Antibody side chains at the surface of a transcriptional repressor

The target, a transcriptional repressor from Eubacteriales: MRNTKQKDLILNIVQNSYEHLDAYEIYEEAKKTINNISLGTVYRVLKTLEDTNKIKKLKVNEMYRYDGFTKKHHHFICNKCNKIIDIDDTFDLKFNLKNLEVDDYEIIFTGLCEECRKDKK

The starting antibody Fv: VH: EVQLVESGGGLVKPGGSLKLSCAASGFSLNAYYMSWVRQSPEKRLEWVATIQNVKDISYYPDSVKGRFTISRDNAKNTLYLQMSSLRSDDTAIYYCTRLDIFDLIDDYWGQGTILTVSS VL: DIVVTQSPKFMSTSAGDRVSITCKARQDIDEFLNWYQQKPGQSPKLLIYRATNRHTGVPDRFTGSGSGTDFTLTISSVQSEDVADYFCQQAWSVHPTFGAGTKLELK

Backbone model:
Amino acid sequence: MRNTKQKDLILNIVQNSYEHLDAYEIYEEAKKTINNISLGTVYRVLKTLEDTNKIKKLKVNEMYRYDGFTKKHHHFICNKCNKIIDIDDTFDLKFNLKNLEVDDYEIIFTGLCEECRKDKK
Amino acid sequence: EVQLVESGGGLVKPGGSLKLSCAASGFSLNAYYMSWVRQSPEKRLEWVATIQNVKDISYYPDSVKGRFTISRDNAKNTLYLQMSSLRSDDTAIYYCTRLDIFDLIDDYWGQGTILTVSS
Amino acid sequence: DIVVTQSPKFMSTSAGDRVSITCKARQDIDEFLNWYQQKPGQSPKLLIYRATNRHTGVPDRFTGSGSGTDFTLTISSVQSEDVADYFCQQAWSVHPTFGAGTKLELK
Repeated sequence: MRNTKQKDLILNIVQNSYEHLDAYEIYEEAKKTINNISLGTVYRVLKTLEDTNKIKKLKVNEMYRYDGFTKKHHHFICNKCNKIIDIDDTFDLKFNLKNLEVDDYEIIFTGLCEECRKDKK
Repeated sequence: EVQLVESGGGLVKPGGSLKLSCAASGFSLNAYYMSWVRQSPEKRLEWVATIQNVKDISYYPDSVKGRFTISRDNAKNTLYLQMSSLRSDDTAIYYCTRLDIFDLIDDYWGQGTILTVSS
Repeated sequence: DIVVTQSPKFMSTSAGDRVSITCKARQDIDEFLNWYQQKPGQSPKLLIYRATNRHTGVPDRFTGSGSGTDFTLTISSVQSEDVADYFCQQAWSVHPTFGAGTKLELK
């Protein structure tokens, strides 16, 4: 069925990309296989994949990108080029969060990536 | 406090060239997709260019493809539209817009700059 | 490119009236239809996105409805400040296209 082919393709693109693509970038990659795919179809499929917990959506500077890696991990965001880098390191953090029941947390690092730091110097 | 201010419009003869500028403030240009949309004297709206924020990928309708080039200078926080081989039906107000790709909307528009292509 | 056809082209009405503007796409575009308002002398402004969602600050009297090929913008009680041109836009394709517009005037 057409929807199943499109869903499998888009899921594969998101899961095999370490660049955290946005919807337009996913569309460009999908078009290489399904050349008549529409942008609207990509958005509809991405919503379905998110709603069924096959992918996650990340917000970066008012824009959403898609992450096929659903296990707990953290991110670095470059202030200059907006590149997102996975941070797989674990952190030994101590919290004193009085009178709170904490369900989850997220660590986001910001700064300059290696490439942007070299351009500064 | 997002502002988009277009400039560079004017009167050009058919076959001529002109470069429009759009100065952005209140946000970083490299964080957003940006577009140009034009409005004819008959009030018809036509999208004419979009540029991605990270990759140097641009989109154009057939009406301007090969004649118009969208580009950006992140150091100046400025978007450009280079136009060549201009025709009388390119006469329009040219708006710079910020594209919100989450909702597929142009959420901020400039005041526009006028291009007139006439003999 | 996906053609969207907007009607009527002109509408003259009285303050307080309920009015509707239609937009018809030549193919199924799901919910990917936006509405813009352009007041005299101003740039277009977003009213409704994804067929039914009001943009921030848009009064409740503006309602978007429809999906697939047939879409409607309804103004439940027209105010004097609603005198404007209204445009629909499909965003289903990477090449968005606009309707020809509807001019709303008060009698």

The site spans helical target residues from Y24 to E28 and from L39 to R44, the loop residues D22, S38 and E62, and the strand residues M63 and Y64. Antibody residues are marked heavy or light and are numbered sequentially along each chain. All structures and binding effects here are predicted by computation, and none is measured. Each design is made from the running best, initially the starting antibody, and compared with it.

What does heavy N30W/L99M/L104F do? Computed binding goes down sharply. In the running best, the backbone of heavy N30 in CDR-H1 hydrogen-bonds to target N82. In CDR-H3, heavy L99 grazes target Y24, and heavy L104 nestles among target Y24, L39 and Y43. Larger rings may crowd these places, but the variant cannot be positioned reliably, and no single swap can be blamed.

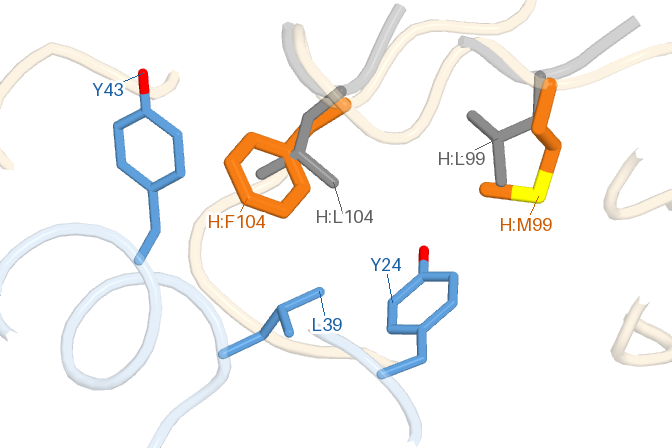
Heavy L104F/L99M near target Y24, L39 and Y43, with old side chains gray, new ones orange and target residues blue. Dashes in these pictures mark polar contacts in a single prediction; the text counts only contacts that most of the models share.

How does heavy Y59D/I101G fare? It is a much poorer predicted binder, with no dependable binding geometry. Heavy Y59 in CDR-H2 lies against target Y24 and hydrogen-bonds to target E28, while heavy I101 covers target D22, Y24 and M63. Aspartate may repel that glutamate, and glycine has no side chain to fill the isoleucine's space.

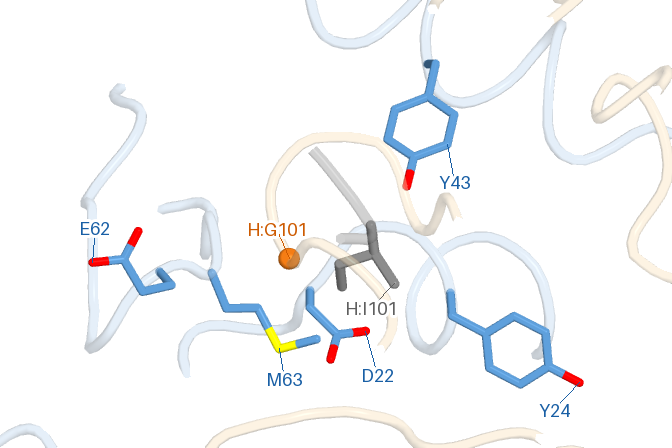
Heavy I101G with target D22, Y24, Y43 and M63.

What follows from heavy Y32D/Y33V with light W92S? Predicted binding is weaker. In CDR-H1, heavy D32 only brushes target E62, where the tyrosine rests, and heavy V33 lacks its predecessor's hydrogen bond to target D22. In CDR-L3, light S92 keeps the backbone bonds to target L39 and G40 but loses the tryptophan's packing and its hydrogen bond to target S38. The antibody shifts, gaining CDR-H2 contacts while loosening those of heavy I101.

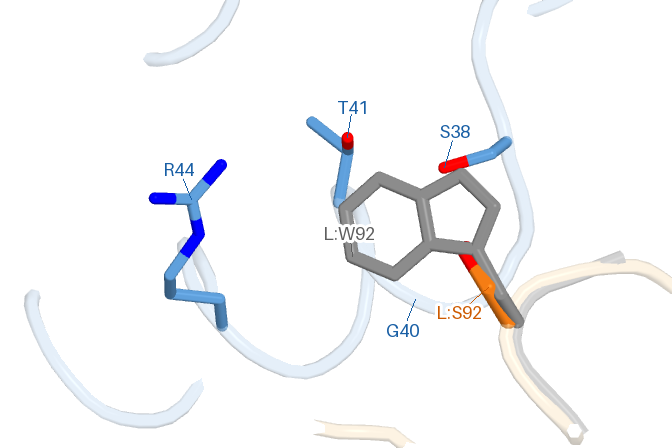
Light W92S with target S38, G40, T41 and R44.

How does heavy A31L/I101F compare? Predicted affinity decreases steeply. Heavy A31 just reaches target N61 and M63, while heavy I101 is already well packed and bonds through its backbone to target Y43. Both swaps add bulk that may not fit, though the new arrangement is too uncertain to show a clash.

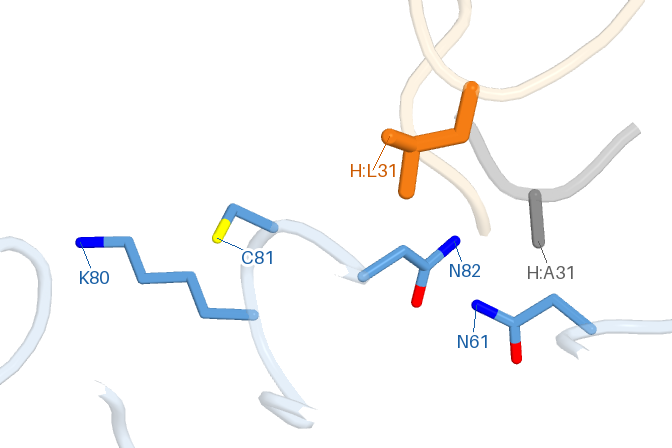
Heavy A31L with target N61, K80, C81 and N82.

What happens with light S93I alone? The design underperforms in silico. Light S93 in CDR-L3 makes only glancing contact with target L39, and the variant has no trustworthy placement, so the contacts do not explain the loss. A branched hydrophobic residue might disturb its neighbours, light W92 and V94.

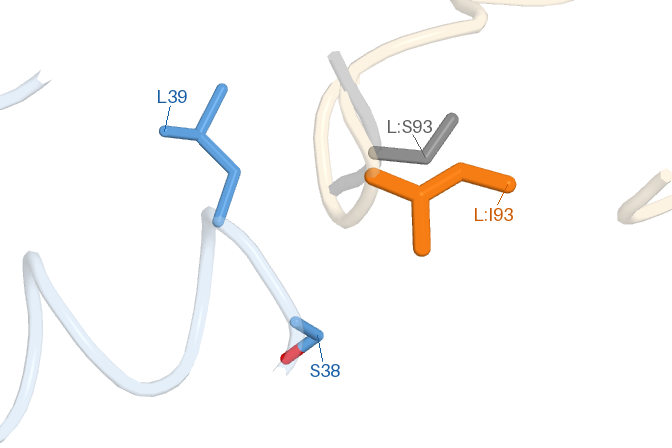
Light S93I beside target S38 and L39.

What is the effect of heavy A31M/Y33I with light D30R? Predicted binding is far weaker. Isoleucine cannot supply the hydrogen bond from heavy Y33 to target D22, and methionine enlarges heavy position 31. Light D30 in CDR-L1 forms a salt bridge with target R44, which arginine would be expected to repel. Any of these could contribute, and the new contacts are unresolved.

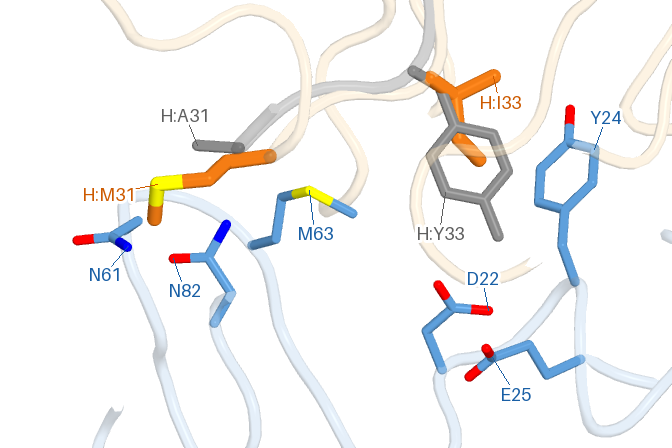
Heavy Y33I/A31M, overlaid on the earlier design's pose, with target D22, Y24, N61 and M63.

Where does heavy L29F/A31S/V54N lead? Computed binding goes up, and this becomes the running best. Heavy S31 adds a small hydroxyl that hydrogen-bonds to target N61. Heavy N54 in CDR-H2 skims target C81 and N82, and heavy position 29 has no lasting contact before or after. Elsewhere, heavy Q52 and I57 engage target E25 and light V94 reaches target L39, while heavy K55 loses a salt bridge to target E19. The serine's bond may help, but its share is not isolated.

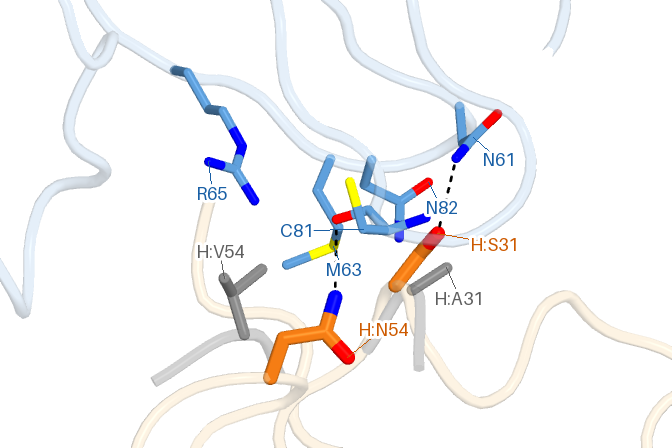
Heavy A31S/V54N with target N61, M63, C81 and N82.

What does heavy Y33F do? Predicted affinity decreases greatly, and the complex no longer has a clear orientation. The tyrosine presses against target D22 and Y24 and hydrogen-bonds to the aspartate. Phenylalanine lacks only the hydroxyl, which suggests that this bond is an important anchor.

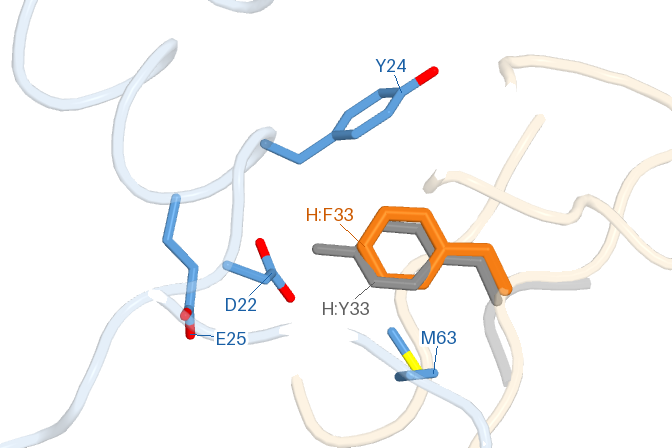
Heavy Y33F with target D22, Y24, E25 and M63.

How does heavy N30R fare? Computed binding is about the same, so the running best stays. Heavy N30 hydrogen-bonds with target K80 and N82, whereas arginine only brushes these and target N79. Heavy S31 moves its bond to the backbone of target N61. The asparagine's bonds appear dispensable, perhaps because water can replace them.

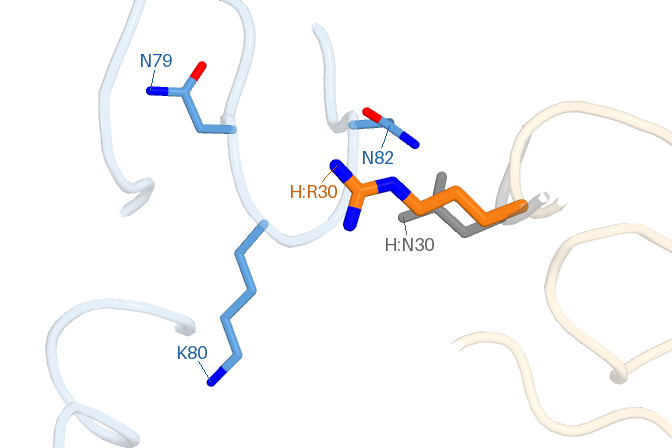
Heavy N30R near target N79, K80 and N82.

What comes of heavy Q52S/D103Y? It is a better predicted binder, and both swaps carry forward. Shortening heavy Q52 in CDR-H2 removes a hydrogen bond to target E25, and neither new residue holds a steady target contact. Heavy I57, however, now also lies against target Y24 and E28. The benefit may be indirect, through loop shape or through less negative charge near an acidic surface.

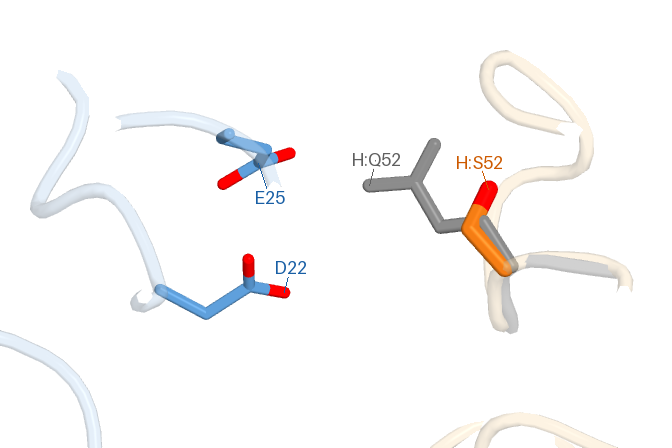
Heavy Q52S beside target D22 and E25.

What about heavy Y33W? Computed binding goes down a long way, leaving no credible model of the complex. Tryptophan is aromatic but larger, and it lacks the hydroxyl that tyrosine offers target D22. As with phenylalanine, a ring alone seems insufficient.

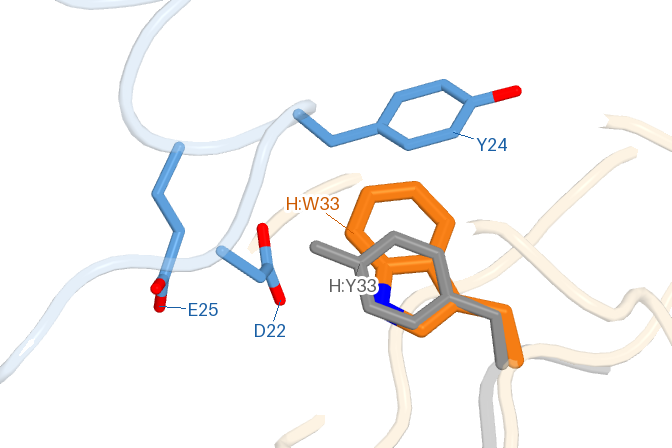
Heavy Y33W with target D22, Y24 and E25.

How does heavy Y33T/I57T compare? It badly underperforms in silico. Heavy T33 loses the tyrosine's hold on target D22 and Y24, probably because its hydroxyl sits on too short a side chain. Heavy T57 still meets target E28 but no longer covers target Y24 and E25. Light V94 also leaves target Y24, and heavy N30 loses its bond to target N82.

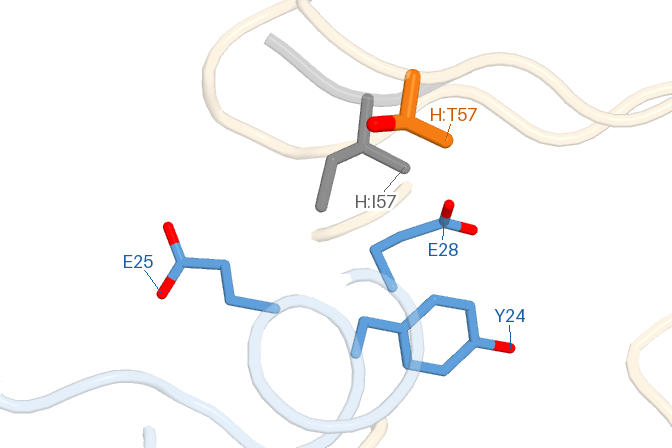
Heavy I57T with target Y24, E25 and E28.

What is the effect of heavy I57K/I101V? Predicted binding is much weaker. Heavy K57 gains a salt bridge to target E28 but gives up packing against target Y24 and E25. Heavy V101, a carbon smaller than isoleucine, loses target D22 while keeping its other contacts. The new charge pair apparently cannot repay the lost packing.

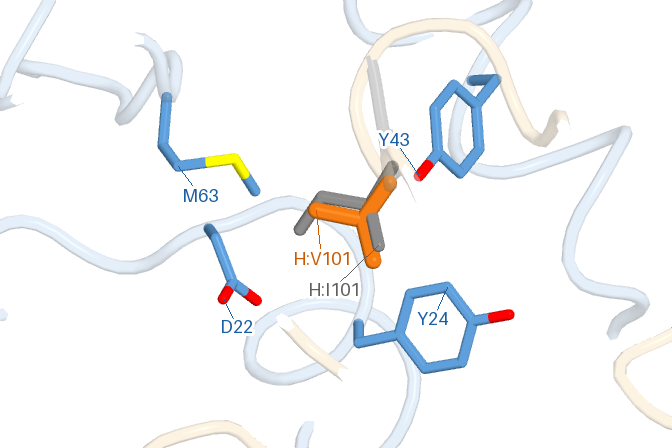
Heavy I101V with target D22, Y24, Y43 and M63.

What happens with light D30E/V94I? Predicted affinity is essentially unchanged, and neither swap is kept. Light E30 preserves the salt bridge to target R44 and adds packing there, while light I94 meets target Y24, Y27 and L39 just as valine does. Any gain may be offset elsewhere, since heavy I57 loses some packing and light W92 loses its hydrogen bond to target S38.

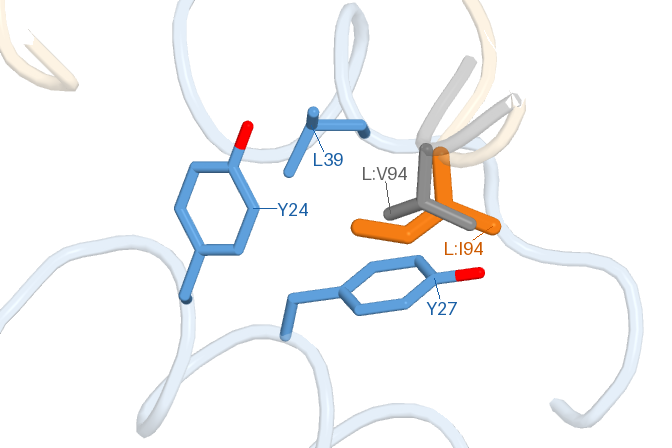
Light V94I with target Y24, Y27 and L39.

What does heavy F102D do? Predicted affinity increases, making this the running best. In CDR-H3, the phenylalanine leans on target K57 and Y64. Aspartate instead forms a salt bridge with target K59, hydrogen-bonds to the backbone of target Y64, and fits against target M63 and Y64. A carboxylate seems to suit this strand region, which offers both a positive charge and a backbone partner.

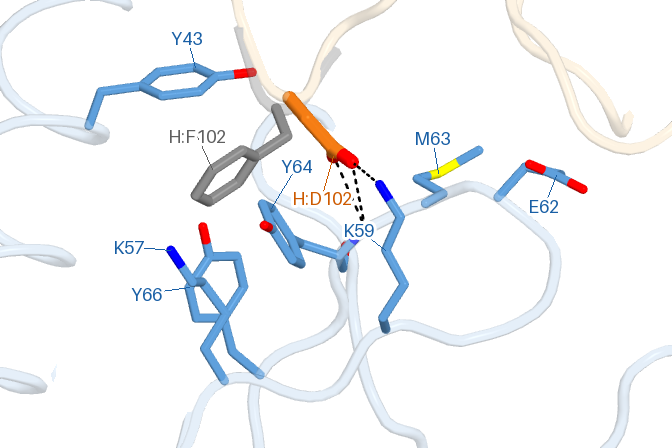
Heavy F102D with target K57, K59, M63 and Y64.

The best design overall carries heavy L29F/A31S/Q52S/V54N/F102D/D103Y with an unchanged light chain. It is a far better predicted binder than the start, and its interface is modelled with confidence.

Its sequence: VH: EVQLVESGGGLVKPGGSLKLSCAASGFSFNSYYMSWVRQSPEKRLEWVATISNNKDISYYPDSVKGRFTISRDNAKNTLYLQMSSLRSDDTAIYYCTRLDIDYLIDDYWGQGTILTVSS VL: DIVVTQSPKFMSTSAGDRVSITCKARQDIDEFLNWYQQKPGQSPKLLIYRATNRHTGVPDRFTGSGSGTDFTLTISSVQSEDVADYFCQQAWSVHPTFGAGTKLELK

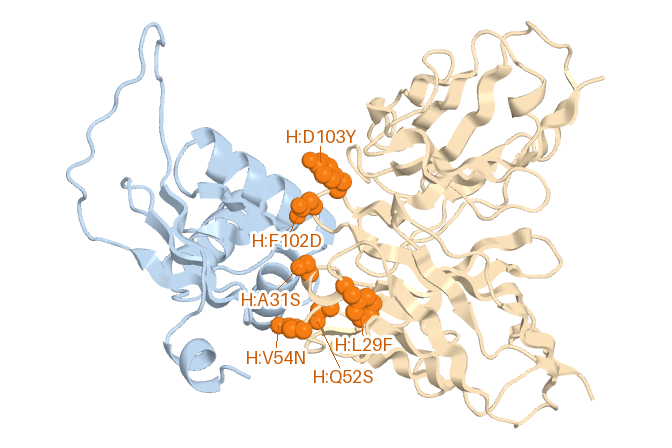
The final complex, with the target pale blue, the antibody pale orange and side chains that differ from the start as orange spheres.

The predictions favor tyrosine at heavy 33 to bond with target D22, and aspartate at heavy 102 to meet target K59 and the Y64 backbone. Single swaps support both choices, along with serine over isoleucine at light 93. Combined swaps suggest, less firmly, a cluster around target Y24: isoleucine at heavy 57 and 101, tyrosine at heavy 59 and leucine at heavy 104. They also point to a small polar residue at heavy 31, tryptophan at light 92 against target S38 and G40, and an acidic residue at light 30 facing target R44.

The predictions argue against replacing heavy Y33, even with another aromatic residue, and against designs that shrink or enlarge the cluster's side chains, trade its packing for a salt bridge, or place like charges opposite target E28 or R44.